# Side-chain chemistry of a minibinder for an archaeal Mut7-C domain

The site on this archaeal Mut7-C RNAse domain-containing protein mixes exposed aromatic and aliphatic side chains with charged groups and strand backbone. A binder must cover the nonpolar surface while finding partners for the polar groups it takes out of water.

Target sequence: MLGSLARWLRMIGYDTVYDKTLDDGAIANLARSEGRFVLTRDKELAKEPGAFFVEADDIDSQLKAVATKFGLKYNDERIRCSTCNGDLHDLPKEQAQSSVPEGAFAANDKFWKCDKCGKMYWKGTHWLGIMERLKRLSLT

Starting 70-residue minibinder: QRFSAAEARRIFRRVMAALENGDTARLRALRDEVARLFDGNQIGLLSPAEQRQLRERYLPYAIRVRPSAN

All structures and outcomes here are computed rather than measured, with each mutation's effect deduced from how a structure predictor scores the interface.

Initially, the binder's second helix lies over target Phe37 and Phe52, its third helix reaches target Phe70, and a short strand pairs with the target backbone at Val17, Phe37 and Leu39. Every mutation is in the binder, and each variant is compared with the parent sequence, the best design up to that point.

## 1. Arg66Val

Arg66, just past the binder strand, forms a salt bridge with target Asp24 and packs against Ile27, Thr40 and Leu45. Predicted affinity is essentially unchanged, and the parent sequence stays. Valine gives up the salt bridge but keeps the backbone hydrogen bond to target Leu39 and touches Ile27, Val38 and Leu45. Backbone pairing and nonpolar contact seem to matter more here than charge.

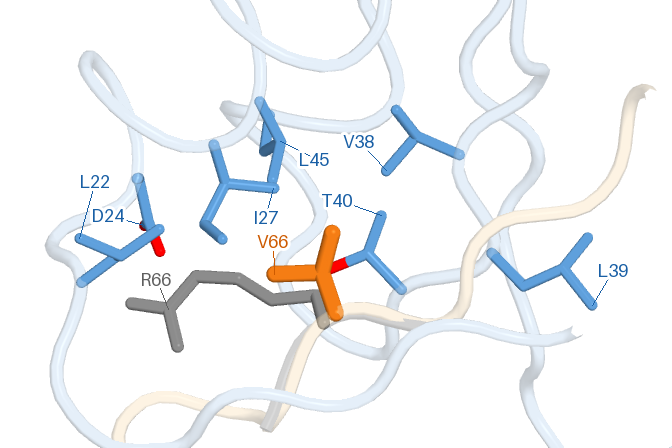
Arg66Val near target Asp24, Ile27 and Leu45, with the old side chain gray, the new one orange and target residues blue. In every panel, a dashed line is a polar contact in that particular model; the discussion ignores those that don't recur across predictions.

## 2. Phe38Tyr

Phe38, in the second helix, sits against target Phe37, Phe52 and Phe70. The variant is superior by the score and becomes the parent sequence. Tyrosine retains that aromatic packing and adds a hydrogen bond involving the backbone at target Lys69, while binder Arg55 gains target Leu72 and Lys73. The position probably suits a ring with some polarity because it borders the aromatic cluster.

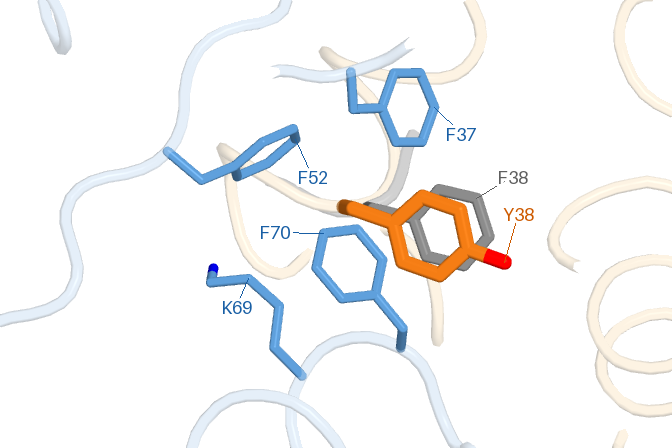
Phe38Tyr with target Phe37, Phe52, Lys69 and Phe70.

## 3. Asn41Asp and Arg64Phe

Loop residue Asn41 has no lasting target contact. Arg64, in the strand, lies along target Val17, Ile27 and Ala31 and pairs with Glu34, but also sits near the positive Arg36. Predicted affinity increases, and both mutations are carried forward.

Asp41 stays off the target. Phe64 touches target Val38, Leu39 and Phe70 in this model, though later models place it in arginine's former site, so its placement here is uncertain. Exchanging a charge for a ring on largely nonpolar surface is a plausible benefit, but neither mutation is tested alone.

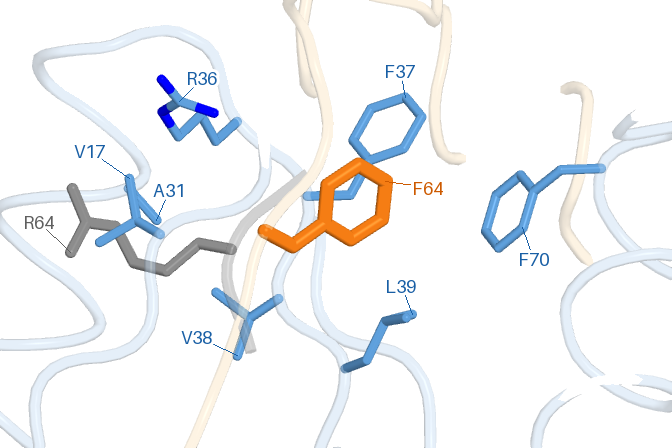
Arg64Phe with target Val17, Ala31, Arg36, Val38, Leu39 and Phe70.

## 4. Asp32Phe

Asp32, in the second helix, only grazes target Pro49 and Gly50. The calculation strongly disfavors the replacement. Phenylalanine packs on target Pro49, but binder Arg31 loses its hydrogen bond to that proline's backbone. The ring may disturb a polar arrangement worth more than the added packing.

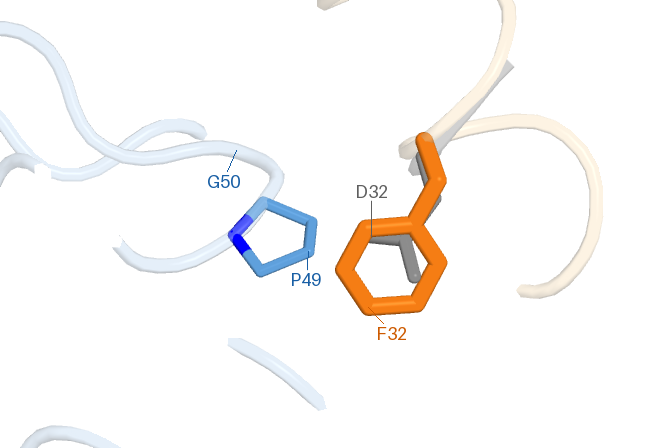
Asp32Phe beside target Pro49 and Gly50.

## 5. Ser4Thr

Ser4 lies in the N-terminal loop, without a steady partner on the target. The calculation favors the variant, so Thr4 enters the parent sequence. Threonine is equally detached, although binder Glu56 regains a salt bridge to target Arg78 and binder Tyr61 meets target Asp15. Any effect is presumably indirect, as local contacts do not explain it.

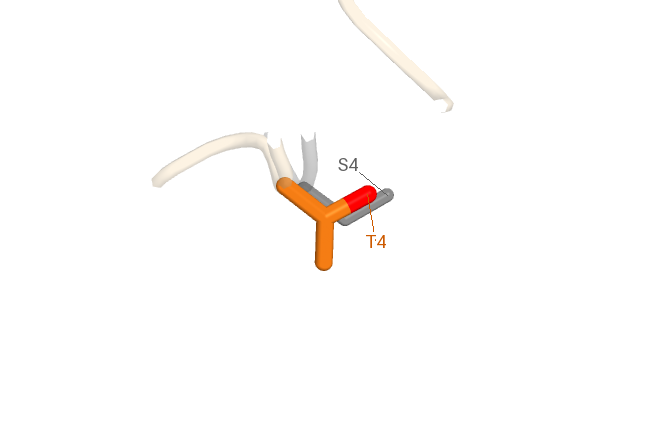
Ser4Thr, with no target residue near enough to draw.

## 6. Glu56Gln and Pro67Arg

Glu56, in the third helix, hydrogen-bonds to target Asn75 and pairs with Arg78; Pro67, in the tail, rests on target Tyr18 and Lys20. Predicted affinity decreases sharply. Gln56 keeps only a backbone hydrogen bond with target Arg78, while Arg67 touches the same residues as proline. The lost salt bridge, a more flexible tail or a positive charge beside target Lys20 could each contribute.

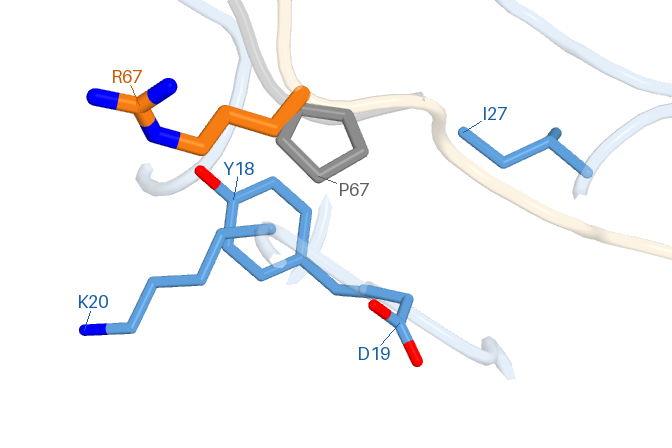
Pro67Arg with target Tyr18, Asp19, Lys20 and Ile27.

## 7. Leu54Ile

Leu54, in the third helix, makes no persistent contact with the target. The variant is inferior by the score. Isoleucine makes none either, but neighboring Arg55 loses target Leu72 and Lys73. Branching at the β-carbon suits helices less well and may shift this segment.

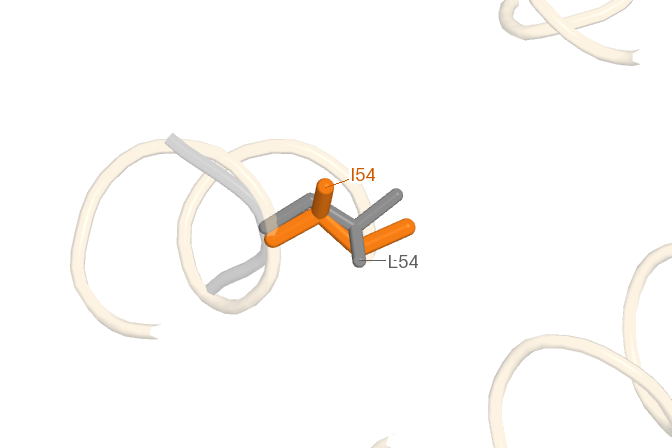
Leu54Ile, with no target residue within drawing range.

## 8. Leu59Asn

Leu59, in the loop after the third helix, nestles among target Tyr14, Phe37, Phe70 and Leu72. The variant is far inferior by the score, and the model can no longer place the binder reliably. New contacts therefore cannot be read, but an amide would likely pay to shed its water in this hydrophobic pocket and find little to hydrogen-bond with.

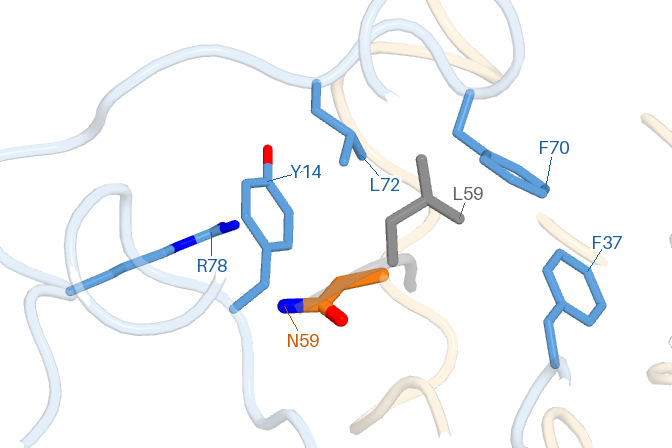
Leu59Asn with target Tyr14, Phe37, Phe70, Leu72 and Arg78.

## 9. Tyr38Asn and Pro67Ile

Tyr38 covers target Phe37, Phe52 and Phe70 and bonds to Lys69, while Pro67 contacts target Tyr18 and Lys20. The pair is heavily disfavored by the calculation, and no dependable binding arrangement emerges. Removing the ring from the aromatic cluster is a likely cause, though the proline substitution may share responsibility.

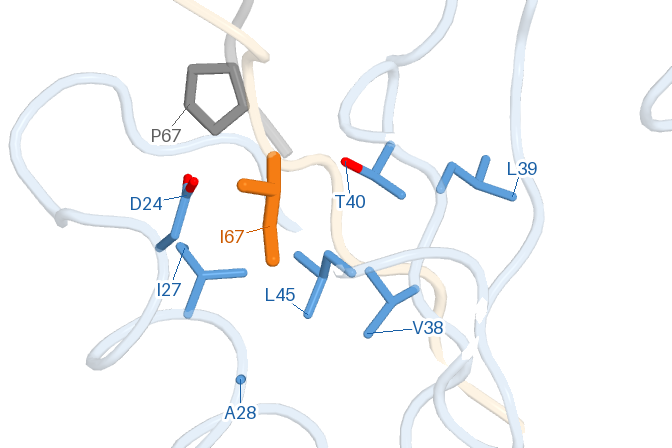
Pro67Ile with target Asp24, Ile27, Val38, Leu39 and Leu45.

## 10. Asp39Glu, Pro60Ser and Arg66Pro

Asp39, in the second helix, brushes target Phe52, and loop residue Pro60 packs on target Tyr14 and Arg78. Arg66 now pairs with target Asp24 and Asp42 while hydrogen-bonding to the Leu39 backbone. Together the mutations cause a large decrease in predicted affinity.

Glu39 packs on target Phe52, and Ser60 trades its packing for a hydrogen bond to target Arg78. Pro66 makes only glancing contacts and, lacking an amide hydrogen, loses the backbone bond that valine preserved. That loss is a reasonable suspect, though it is not isolated.

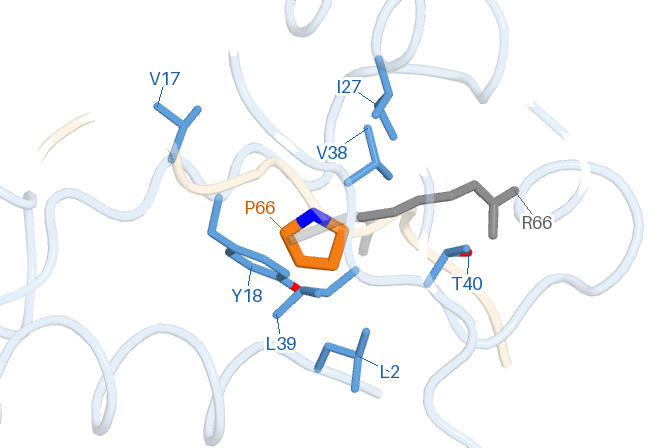
Arg66Pro with target Leu2, Tyr18, Ile27, Leu39 and Thr40.

## 11. Tyr38Phe, Arg66Val and Ser68Asp

Tyr38 bonds to target Lys69, Arg66 pairs with target Asp24 and Asp42, and Ser68, in the tail, bonds to the backbone of target Leu2. This combination is inferior by the score. The Lys69 bond and both salt bridges disappear, Asp68 bonds to target Met1 instead, and binder Arg55 leaves target Leu72 and Lys73. Since Val66 was neutral earlier and Tyr38 beneficial, the reversion to phenylalanine probably contributes; the role of Asp68 is unresolved.

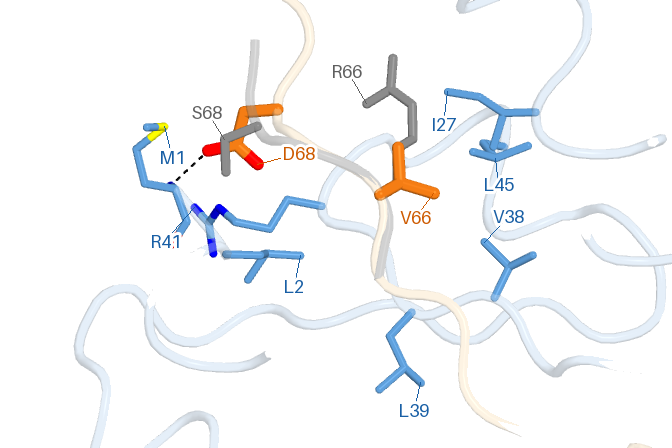
Arg66Val and Ser68Asp with target Met1, Leu2, Ile27, Leu39 and Leu45.

## 12. Asp32Ala

In the current parent sequence, Asp32 rests against target Pro49. Predicted affinity decreases steeply with alanine, which has no stable target contact. Both a larger and a smaller nonpolar residue have now fared poorly, suggesting that the carboxylate itself matters. It might offset the nearby positive charges of binder Arg31 and target Arg32, although the contacts do not establish this.

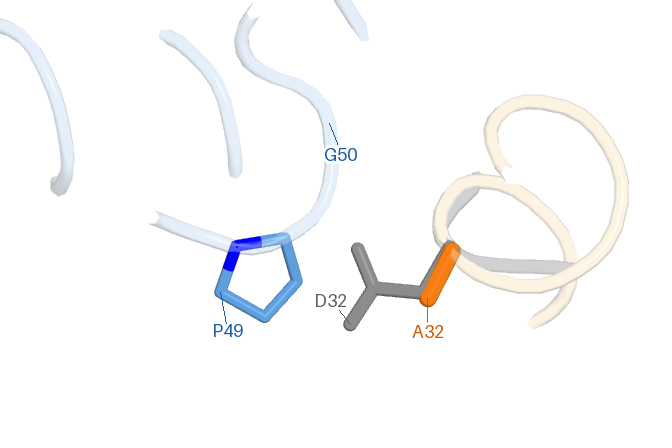
Asp32Ala beside target Pro49 and Gly50.

## 13. Asp39Glu, Ala62Leu and Ile63Val

Asp39 skims target Phe52, and Ala62, just before the strand, pairs with the target Phe37 backbone. Ile63 packs on target Tyr14, Thr16 and Leu39, with backbone bonds involving Val17 and Arg36. The calculation disfavors the variant by a wide margin.

Glu39 gains a bond to the target Gly50 backbone, but Leu62 and Val63 retain only faint contacts and lose their hydrogen bonds. Added bulk at 62 or reduced bulk at 63 may unseat the strand, and a cost from Glu39 cannot be excluded.

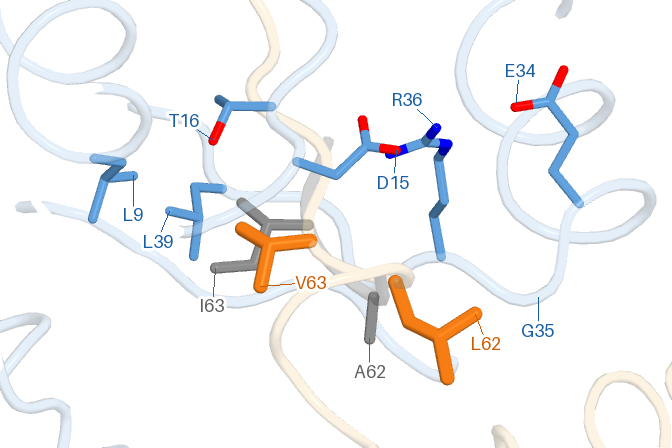
Ala62Leu and Ile63Val with target Leu9, Asp15, Thr16, Arg36 and Leu39.

## 14. Val65Met

Val65, in the strand, fits among target Leu2, Ala6, Thr16, Tyr18 and Leu39. Methionine is markedly inferior by the score. It keeps the backbone pairing with target Val17 and exchanges Leu2 for Leu5, while binder Ile63 loses target Tyr14. These modest changes hardly explain so large an effect, but compact, β-branched valine may fit the pocket and support the strand better than a long, flexible chain.

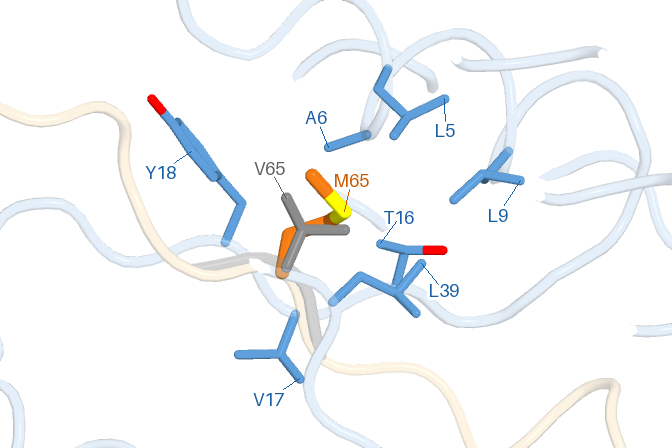
Val65Met with target Leu5, Ala6, Thr16, Tyr18 and Leu39.

## 15. Phe3Leu, Asp39Ser and Gly40Thr

Phe3, near the N-terminus, and Gly40, ending the second helix, have no regular target contacts; Asp39 lightly touches target Phe52. Predicted affinity increases, and all three mutations join the parent sequence. Ser39 packs on target Phe52 and binder Tyr38 adds packing on target Lys69, while Leu3 and Thr40 remain off the interface. A small neutral residue may suit the aromatic neighbor better than an acid, but the credit cannot be divided.

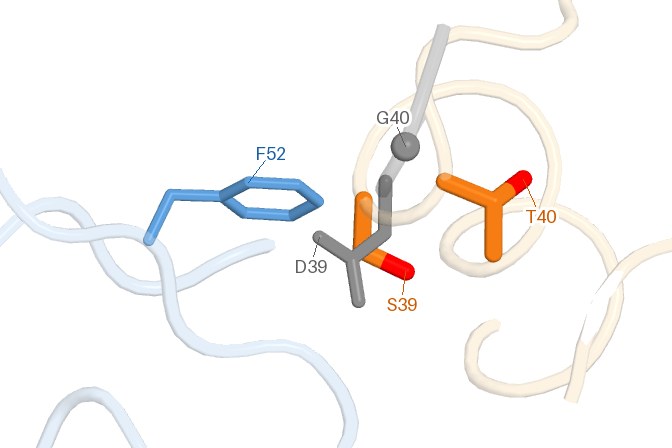
Asp39Ser and Gly40Thr near target Phe52.

## 16. Phe64Lys and Val65Leu

Phe64 spreads over target Val17, Ile27, Leu30, Ala31, Arg36 and Val38, and Val65 occupies the pocket around target Ala6. The variant is strongly disfavored by the calculation. Backbone pairing survives, but Lys64 loses target Ile27 and Val38 and returns a positive charge beside Arg36. Leu65 reaches target Leu5 and Leu9, while binder Ile63 loses target Thr16. Repulsion at 64 and crowding at 65 are both plausible, the latter consistent with the methionine result.

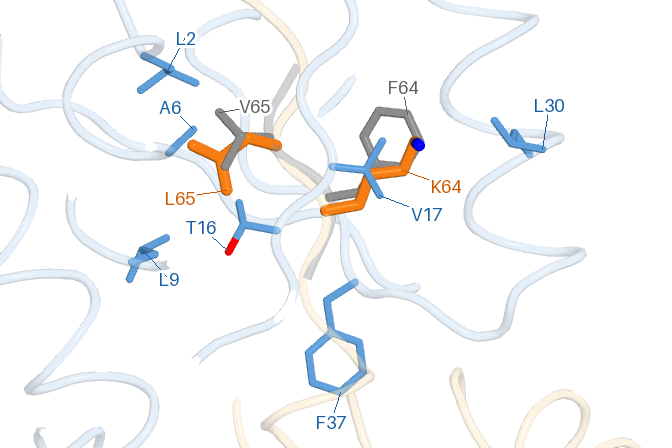
Phe64Lys and Val65Leu with target Leu2, Ala6, Leu9, Val17 and Leu30.

## 17. Asp32Tyr and Tyr58Glu

Asp32 touches target Pro49, and Tyr58, in the third helix, lies against target Phe37. Predicted affinity decreases greatly, and the modelled complex is too uncertain to interpret. The result fits the earlier sensitivity of position 32, though replacing a ring with a charge beside target Phe37 could also be costly.

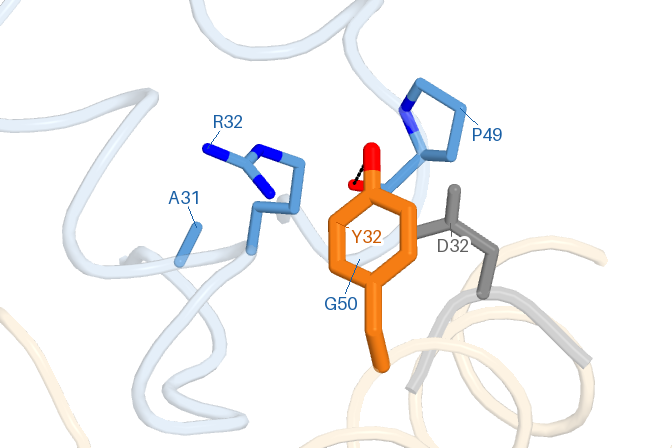
Asp32Tyr with target Ala31, Arg32, Pro49 and Gly50.

## What this target wants from a binder

The best design is variant 15, carrying Phe3Leu, Ser4Thr, Phe38Tyr, Asp39Ser, Gly40Thr, Asn41Asp and Arg64Phe. It is far superior to the starting design by the score, and its interface is predicted with confidence.

Final sequence: QRLTAAEARRIFRRVMAALENGDTARLRALRDEVARLYSTDQIGLLSPAEQRQLRERYLPYAIFVRPSAN

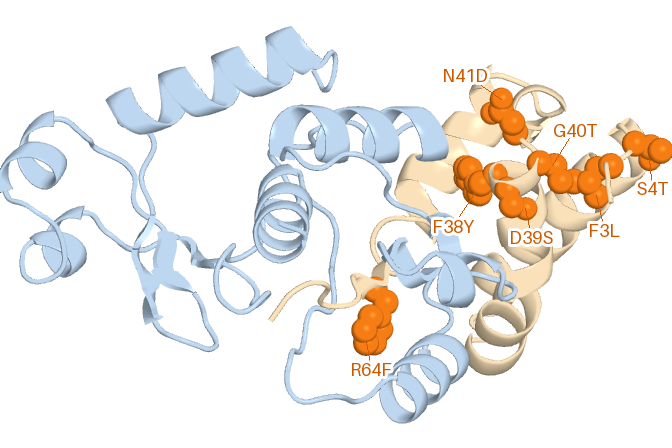
The final complex, with the target pale blue, the binder pale orange and side chains that differ from the start as orange spheres.

The predictions favor hydrophobic coverage of target Phe37, Phe52 and Phe70. Binder Leu59 appears essential, tyrosine is preferred to phenylalanine at 38, and Val34, Ala35 and Tyr58 complete the patch.

They also favor intact backbone pairing from binder positions 62 to 66, with closely fitted side chains: valine at 65 and, on evidence from combined mutations, alanine at 62, isoleucine at 63 and an aromatic ring at 64. Position 66 accepts arginine or valine, both of which keep the backbone bond.

At the margins, the calculation favors aspartate at 32 despite its sparse contacts. Glu56 opposite target Arg78, a small neutral residue at 39, and the prolines at 60 and 67 are more tentative preferences. Positions off the interface count too, with threonine preferred to serine at 4 and leucine to isoleucine at 54.

The changes to avoid, by these predictions, are polar residues in the aromatic patch, longer side chains at 65, nonpolar replacements at 32 and, with less certainty, a positive charge at 64 or a proline that interrupts the backbone pairing.